The target is an HK97 gp10 family phage protein.

Target sequence: MAADIDRIVVNTEKRMLLVMKQSLINAINEMQTPVGKGGKMRVDTGFLRASGQASLNGMPSGPSMKPKEGSFDWSSTQTEATIGSMQFGAVLHWAWTANYARYREAYDGFMYSTLQNWQQIVDKVVAEAKARFP

Starting binder sequence: MKKKLEEALEKLIKENPGKFYLSYFGSEDFLTEKEEKLIEKAWEILFKVFKELAKEEVKKVEKKE

Computed backbone of the complex, before any changes:
């Protein structure tokens, strides 16, 4: 009896975590989607997009000004690893470290539009989670 | 069994909520009130889903007999 309740609670926690983690990953990927690929973030040098970082240990750190040299690209790999390590109750921070990020958001709306779409993002994840872990 | 399960799931949700913060880097790039409300709403939506998932687990126990 008590062992059955504990098992059900653990399974429910796993489902809640899955929904939270995948919803956050999908939202961040949407915010990071370039205009040319169906998103709203315009990409010039790529530095703004490359400056996006996730952290479970407070505000992300990174360059605020574009380095003179190098290529700028962003992969979801670090973000997915960071979010994948979240436990229930974790606090996720996301920031673009580029010092002009707010001005680009004011113009392009890549963050605002994604947050307005959050319900749809979560609903899709819930449907997928139910199909995979009934 | 059902009432104890419901109590355990409600406790789980209330004691360990996940949180998400979004900010721009730099001491002068705080979120606006509109952005903070969007983050709060996003969190409320996630909480609502957690409660629905818990209700579904309770229903599964009722149906298994």
């Amino acid at each position: 009896m008590a062992a059955d309740i504990d098992r059900i609670v653990v399974n429910t926690e796993k489902r809640m975590l899955l929904v939270m983690k995948q919803s956050l990953i999908n939202a961040i990927n949407e915010m990071q989607t370039p205009v040319g690929k169906g998103g709203k973030m315009r990409v010039d040098t790529g530095f703004l997009r490359a400056s996006g970082q996730a952290s479970l240990n407070g505000m992300p750190s990174g360059p605020s000004m574009k380095p003179k040299e190098g290529s700028f690209d962003w992969s979801s790999t670090q973000t997915e690893a960071t979010i994948g390590s979240m436990q229930f109750g974790a606090v996720l921070h996301w920031a673009w470290t580029a010092n002009y990020a707010r001005y680009r958001e004011a113009y392009d709306g890549f963050m605002y539009s994604t947050l307005q779409n959050w319900q749809q993002i979560v609903d899709k994840v819930v449907a997928e989670a139910k199909a995979r872990f009934p | 069994m059902k009432k104890k399960l419901e109590e355990a799931l409600e406790k789980l949700i209330k004691e360990n909520p996940g949180k998400f913060y979004l900010s721009y880097f730099g001491s002068e790039d705080f979120l606006t009130e509109k952005e903070e409300k969007l983050i709060e709403k996003a969190w409320e939506i996630l909480f609502k889903v957690f409660k629905e998932l818990a209700k579904e687990e309770v229903k599964k126990v009722e149906k298994k007999e």

All structures and binding effects here are computed estimates, which only experiments could confirm.

## Binder position 24

What happens when Y24I trades an aromatic side chain for a branched one?

Prediction: Computed binding holds steady, so the starting design remains the template for the next variant. On the binder's strand, Tyr24 lies against target Trp96, Ala101, Arg102, Glu105 and Met111, and isoleucine reaches the same residues. The site appears to need neither the ring nor its hydroxyl.

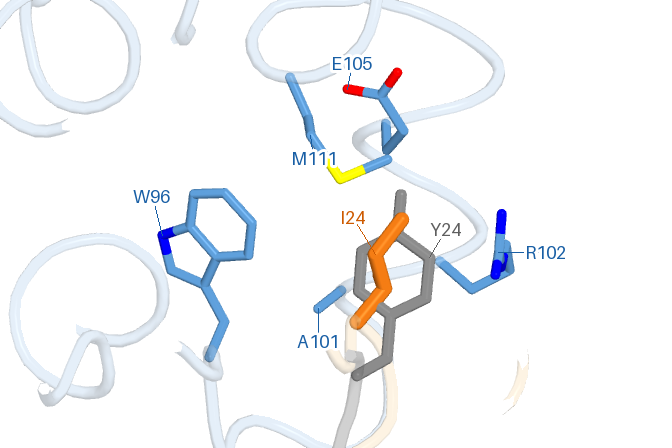
Y24I beside target Trp96, Ala101, Arg102, Glu105 and Met111, with the old side chain gray, the new one orange and target residues blue. These views use one predicted model apiece and draw its polar contacts as dashes; the text goes by what most predictions agree on, which may be fewer bonds.

## Binder positions 22 and 60

How does L22Y+K60M fare?

Prediction: There is no real change in computed binding, and the template stays. Tyrosine keeps the strand residue's contacts with target Met31, Trp94 and Met111 and adds Leu115. In the second helix, Met60 removes a positive charge near target Arg15 but makes no lasting contact. Both changes look helpful chemically, yet together they bring no gain.

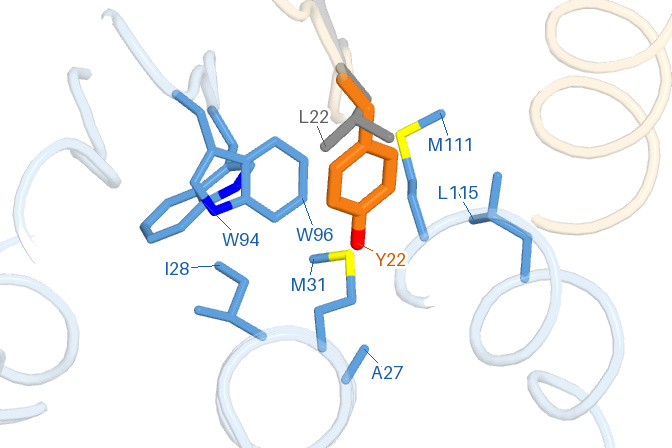
L22Y among target residues including Met31, Trp94, Met111 and Leu115.

## Binder position 9

What does L9T do in the first helix?

Prediction: Computed binding goes down, and the swap is dropped. Binder Leu9 rests against target Val9 and Thr12, whereas the shorter, more polar threonine holds neither. Binder Phe50 also loses touch with target Phe88. A longer nonpolar side chain probably helps seat this helix against the target's.

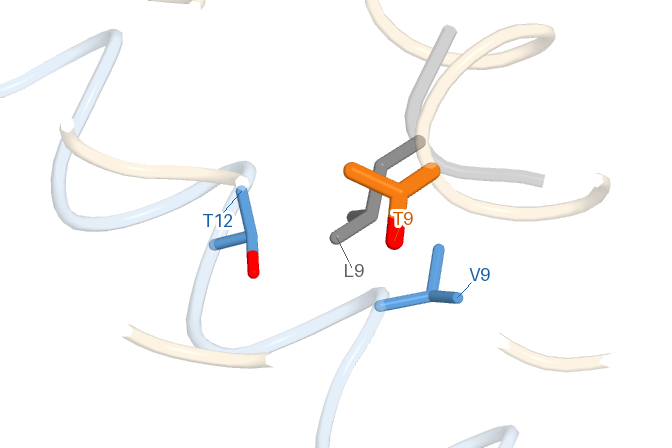
L9T with target Val9 and Thr12.

## Binder positions 24 and 57

What follows from Y24L+E57A?

Prediction: Computed binding goes up, and this variant becomes the template. Leu24 retains the tyrosine's partners and also reaches target Phe110, a natural neighbor for a nonpolar side chain. In the second helix, Ala57 gives up the glutamate's salt bridge to target Arg15 and only grazes Ile8 and Thr12. That bridge seems dispensable, though neither swap can be credited alone.

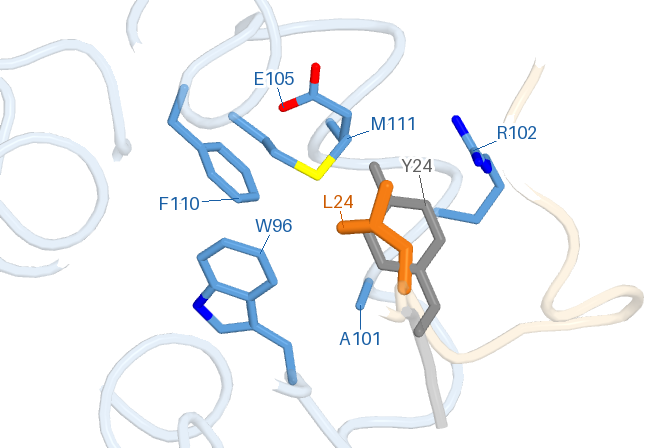
Y24L with target Trp96, Ala101, Arg102, Glu105, Phe110 and Met111.

## Binder position 64

What is the effect of K64A, near the binder's C-terminus?

Prediction: Computed binding stays level, and the swap is not kept. Neither lysine nor alanine has a steady partner on the target, so removing this charge probably leaves the interface undisturbed.

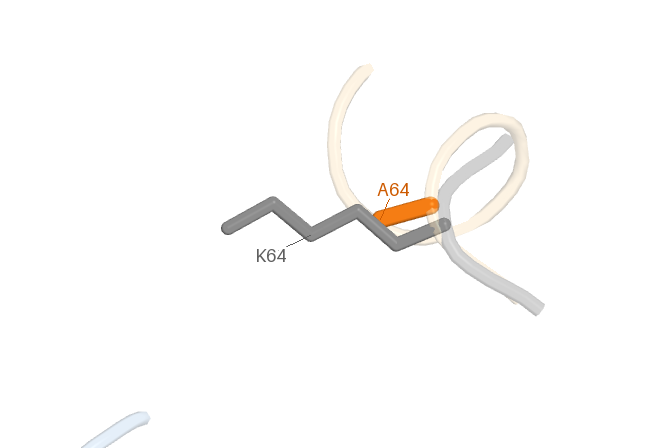
K64A, with no target residue near enough to draw.

## Binder positions 5 and 35

How does the complex respond to L5F+E35N?

Prediction: Computed binding goes down sharply, so the template stands. In the first helix, Phe5 meets target Val9 where leucine met Ile8. In the second, Glu35 forms a salt bridge with target Arg102 and touches Met111 and Tyr112, while neutral Asn35 keeps only Met111. The backbone of binder Phe30 loses its hydrogen bond to Arg102 too.

Releasing Arg102 plausibly costs more than is saved by removing a negative charge near target Glu105, but the bulkier Phe5 may share the blame.

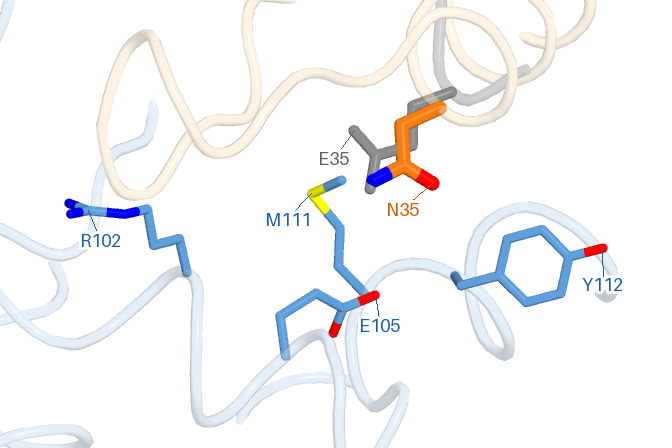
E35N with target Arg102, Glu105, Met111 and Tyr112.

## Binder positions 1 and 56

Where does M1Q+E56N leave the design?

Prediction: Computed binding is about the same, and the template carries on. At the binder's tip, Gln1 only brushes target Met1 and Ile5, against which methionine nestles. In the second helix, Asn56 loses the glutamate's salt bridges to target Arg15 and Lys130. These pairs may add little because water competes well for charges at the edge of an interface.

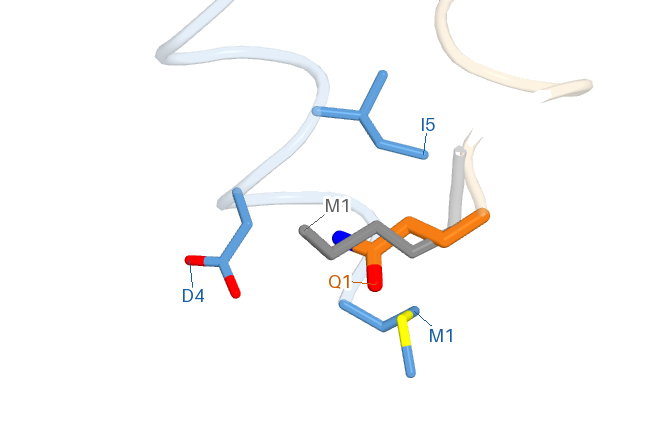
M1Q with target Met1, Asp4 and Ile5.

## Binder position 42

What happens when A42G removes a methyl group from the second helix?

Prediction: Computed binding hardly moves, and alanine stays. Binder Ala42 sits against target Trp118 and hydrogen-bonds to it through the backbone, while glycine makes only glancing contact. Neighboring binder residues Ile45 and Leu46, which also cover that tryptophan in the template, may be enough to hold it.

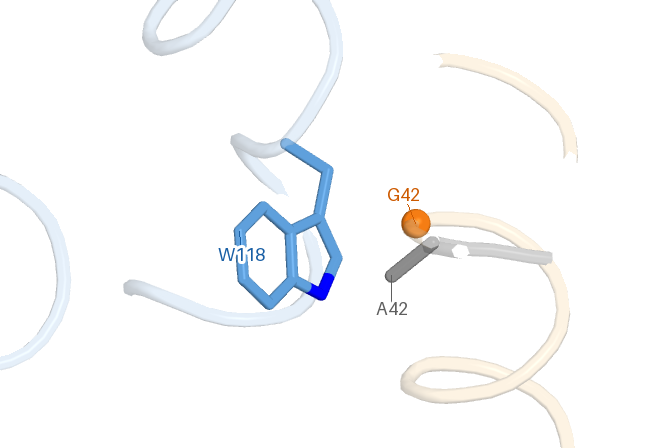
A42G with target Trp118.

## Binder position 30

How does F30W, a larger ring in the loop after the strand, perform?

Prediction: Computed binding is essentially unchanged, so the template keeps phenylalanine. Both residues hydrogen-bond to target Arg102 through the backbone. That bond needs no particular side chain, and the extra ring area finds no new partner.

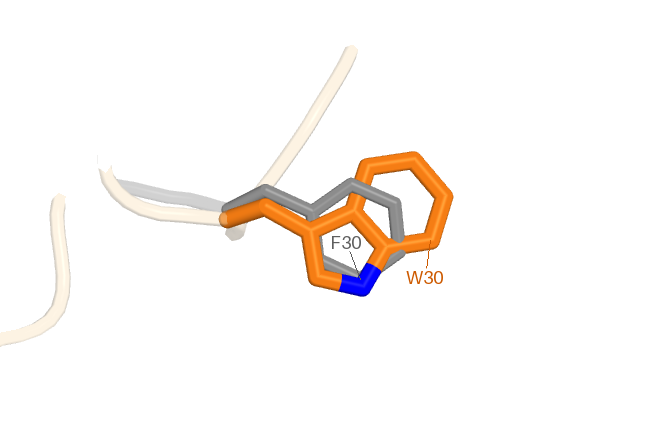
F30W, with no target residue close enough to be shown.

## Binder positions 22 and 63

What comes of L22F+K63A?

Prediction: Computed binding goes up, and both swaps enter the template. Phe22 keeps target Met31, Trp94 and Met111 and exchanges Leu115 for Ile28. Nearby, binder Phe20 shifts from target Leu92 and Trp94 to Trp118, and binder Phe30 gains target Met59.

Position 63, at the end of the second helix, has no steady contact before or after. A better fit in the hydrophobic pocket is therefore the likelier explanation, although this variant does not separate the swaps.

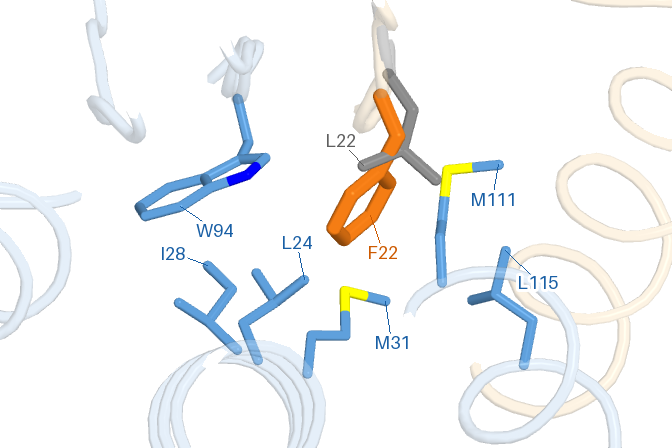
L22F with target Leu24, Ile28, Met31, Trp94, Met111 and Leu115.

## Binder positions 8 and 42

What does A8G+A42Y do to the two helices?

Prediction: Computed binding goes down steeply, and the variant is set aside. Tyr42 reaches beyond target Trp118 to Leu24 and Val122, and hydrogen-bonds to target Ser23 and the Met20 backbone. Gly8 loses alanine's faint contact with target Ile5 and Val9, while binder Leu5 and Leu9 lose target Ile8 and Val9, respectively.

New contacts do not guarantee a better complex. The tyrosine may crowd a site where small residues fit, glycine may loosen the first helix, or both.

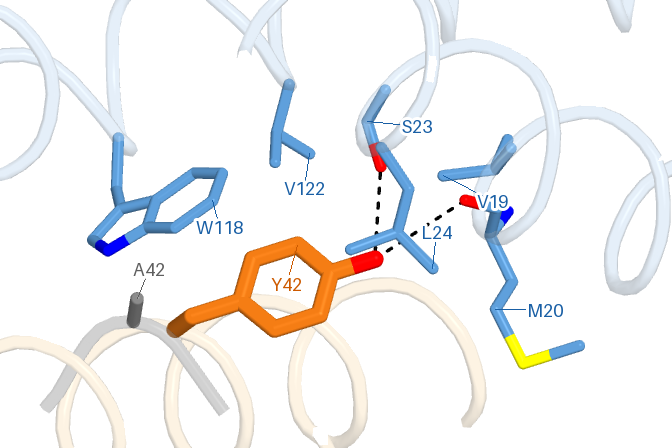
A42Y with target Val19, Met20, Ser23, Leu24, Trp118 and Val122.

## Binder position 53

What is the result of L53F in the second helix?

Prediction: Computed binding goes down, so leucine is retained. Binder Leu53 lies against target Arg15 and Met16, and phenylalanine extends further to Val19, Val126 and Lys130. Meanwhile binder Phe50 loses target Met20. The rigid ring may disturb the packing around it, though the contacts alone do not settle the cause.

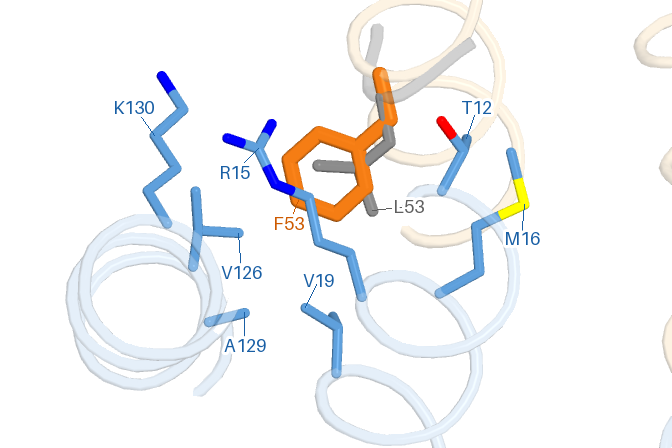
L53F among target residues including Arg15, Met16, Val19, Val126 and Lys130.

## Binder position 22

What happens when F22M puts a flexible chain in the strand's pocket?

Prediction: Computed binding remains comparable, and the template keeps Phe22. Methionine holds target Met31, Trp94 and Met111, losing Ile28 and gaining Trp96. Neither an aromatic ring nor the Ile28 contact seems essential, provided a nonpolar side chain fits the space.

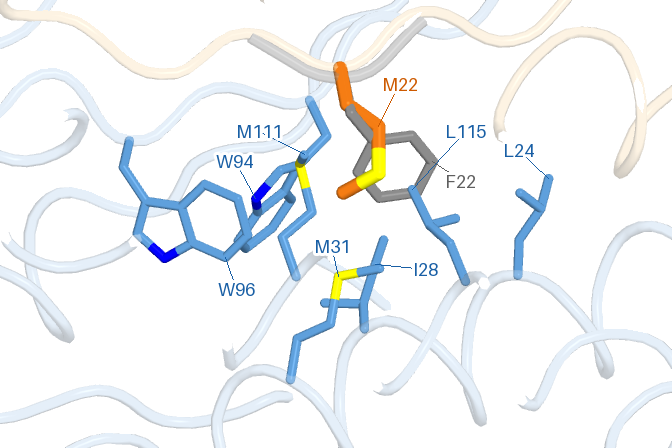
F22M among target residues including Ile28, Met31, Trp94, Trp96 and Met111.

## Binder positions 38 and 43

How does L38R+W43V play out in the second helix?

Prediction: Computed binding goes down, and neither swap is adopted. Binder Leu38 touches target Tyr112, Leu115 and Gln116, but arginine keeps only Tyr112. Val43 cannot match tryptophan's reach to target Met20, and binder Phe50 loses that methionine as well. Each swap takes nonpolar cover off the target's helices, so either could account for the decline.

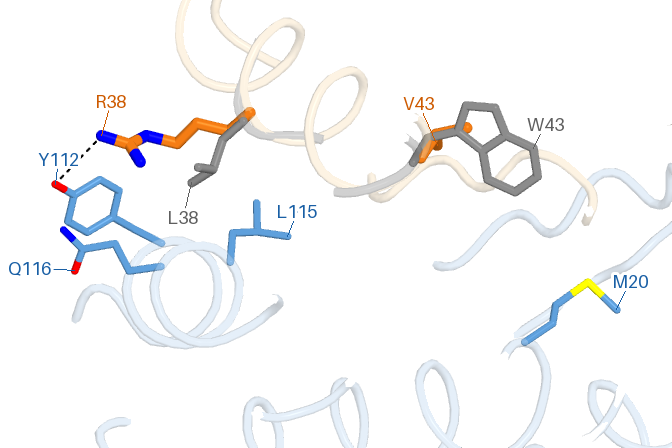
L38R+W43V with target Met20, Tyr112, Leu115 and Gln116.

## Binder positions 22 and 60

What does F22W+K60Q bring?

Prediction: Computed binding goes down, leaving the template as it is. Trp22 gains target Trp96 and Leu115 but loses Ile28. Further along, binder Leu24 loses target Phe110, and binder Phe25 loses target Met59 and Ala95, suggesting that the large ring nudges the strand.

Gln60 removes the like charge near target Arg15, but also lysine's hydrogen bond to the backbone of target Pro134. The cost cannot be assigned to one swap.

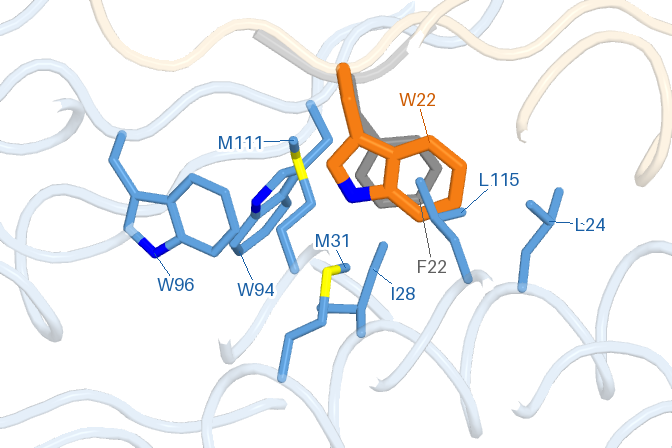
F22W among target residues including Ile28, Met31, Trp94, Trp96, Met111 and Leu115.

## Binder positions 22 and 45

How do the two leucines of F22L+I45L fare?

Prediction: Computed binding goes down, and the template is unchanged. Leu22 touches target Trp94, Met111 and Leu115 but loses Ile28 and Met31. Binder Phe20 gives up target Trp118, and binder Phe30 gives up target Met59. In the second helix, Leu45 keeps isoleucine's partners, target Trp118, Gln119 and Val122.

This mirrors the earlier gain with Phe22 and points to leucine filling the pocket less well, though I45L may contribute.

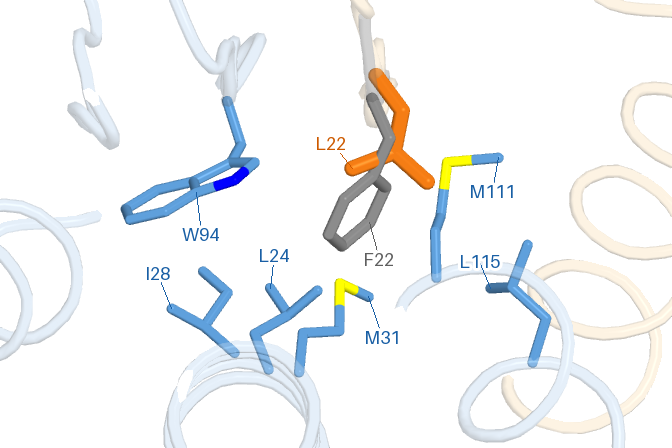
F22L with target Leu24, Ile28, Met31, Trp94, Met111 and Leu115.

## Binder position 18

What does G18P do in the loop leading into the strand?

Prediction: Computed binding goes up, and the template takes on Pro18. Glycine only skims target Gly89 and Ala90, whereas proline settles against Met20. Binder Asn16 gains target Gly89, and binder Phe20 regains target Leu92.

The gain comes even though binder Lys19 loses its backbone hydrogen bonds to target Ala90 and Leu92. Proline restricts the backbone, so it may hold the loop in a useful shape while adding nonpolar contact.

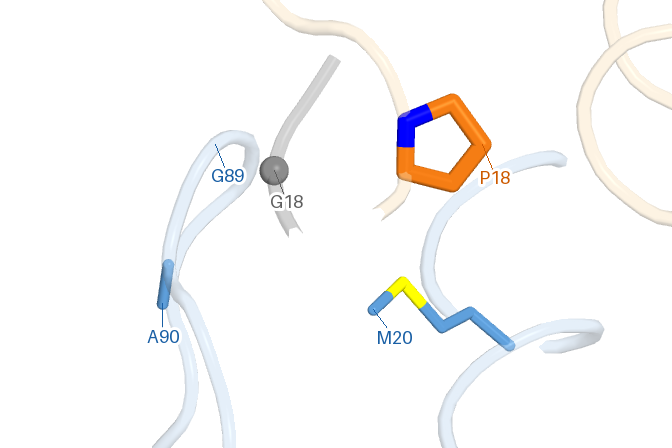
G18P with target Met20, Gly89 and Ala90.

## Binder position 18 again

What happens when P18R places a long, charged side chain there?

Prediction: Computed binding goes down a long way, so proline stays. Arg18 has no steady target partner, and the contact with target Met20 disappears. Binder Asn16 and Phe20 also lose target Gly89 and Leu92. With glycine and arginine both trailing proline, the loop appears to benefit from a compact, rigid, nonpolar residue.

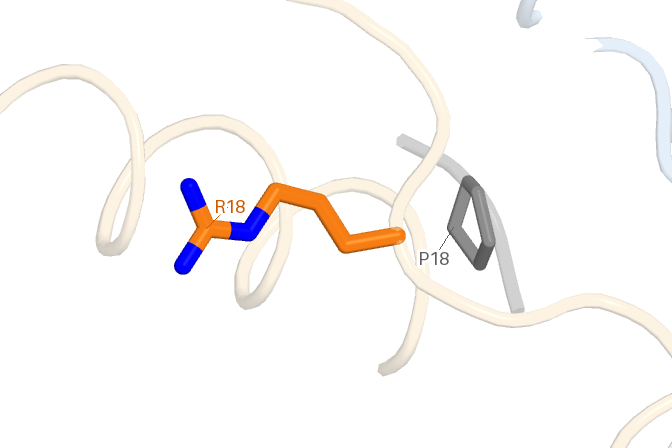
P18R, with the old binder laid onto the new pose and no target residue near enough to draw.

## Binder positions 34 and 42

What is the effect of K34E+A42G in the second helix?

Prediction: Computed binding shows no clear shift, and the variant is not taken forward. Glu34 keeps lysine's contact with target Tyr112 and adds a hydrogen bond to it, while Gly42 again loosens contact with target Trp118. Since A42G alone makes little difference, the new hydrogen bond probably adds little too.

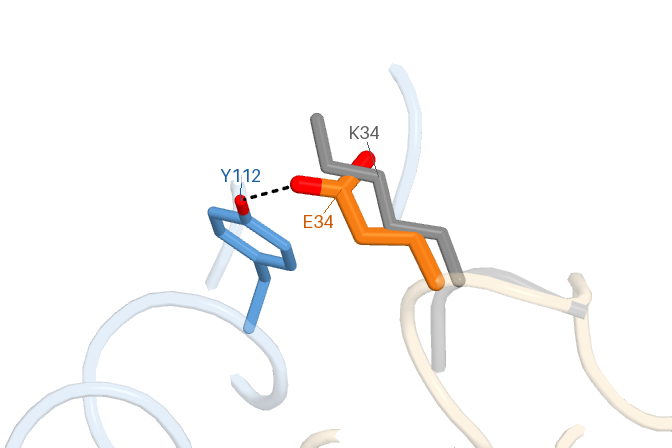
K34E with target Tyr112.

## What the predictions favor

The best design carries G18P+L22F+Y24L+E57A+K63A. Its computed binding is far above that of the start, and its interface is predicted with confidence.

Final binder sequence: MKKKLEEALEKLIKENPPKFYFSLFGSEDFLTEKEEKLIEKAWEILFKVFKELAKEAVKKVEAKE

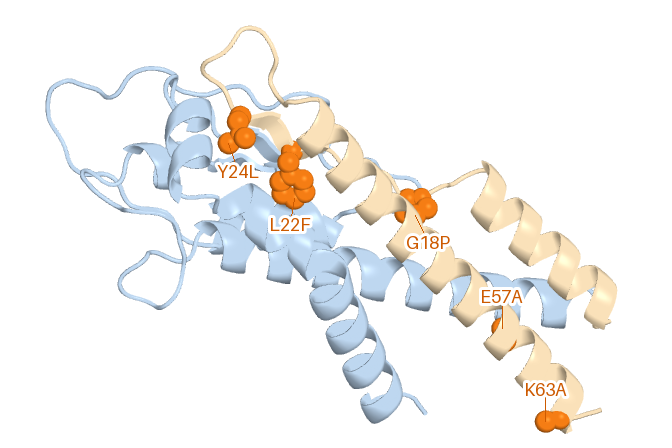
The final complex, with the target pale blue, the binder pale orange and side chains that differ from the start as orange spheres.

The predictions favor a binder strand that pairs with the target's, with binder Tyr21, Ser23 and Phe25 making backbone hydrogen bonds along target Leu92, Trp94 and Trp96. Binder position 22 suits phenylalanine or methionine against target Met31, Trp94 and Met111. Position 24 takes leucine, which reaches target Phe110, and position 18 favors proline against target Met20.

The binder's helices supply nonpolar cover: Leu9 against target Val9 and Thr12, Leu38 against target Tyr112 and Leu115, Ile45 and Leu46 around target Trp118, and Leu53 against target Met16. Binder position 42 is best kept small. Binder Glu35 is worth keeping opposite target Arg102, though its removal is tested only alongside another swap. The salt bridges from binder positions 56 and 57 appear expendable.

The clearest swaps to avoid are threonine at binder position 9, arginine at 18 and phenylalanine at 53. Paired swaps also argue for caution with tryptophan at 22, arginine at 38, tyrosine at 42 and valine at 43. In these predictions, a side chain that fits without displacing its neighbors matters more than one that simply touches more of the target.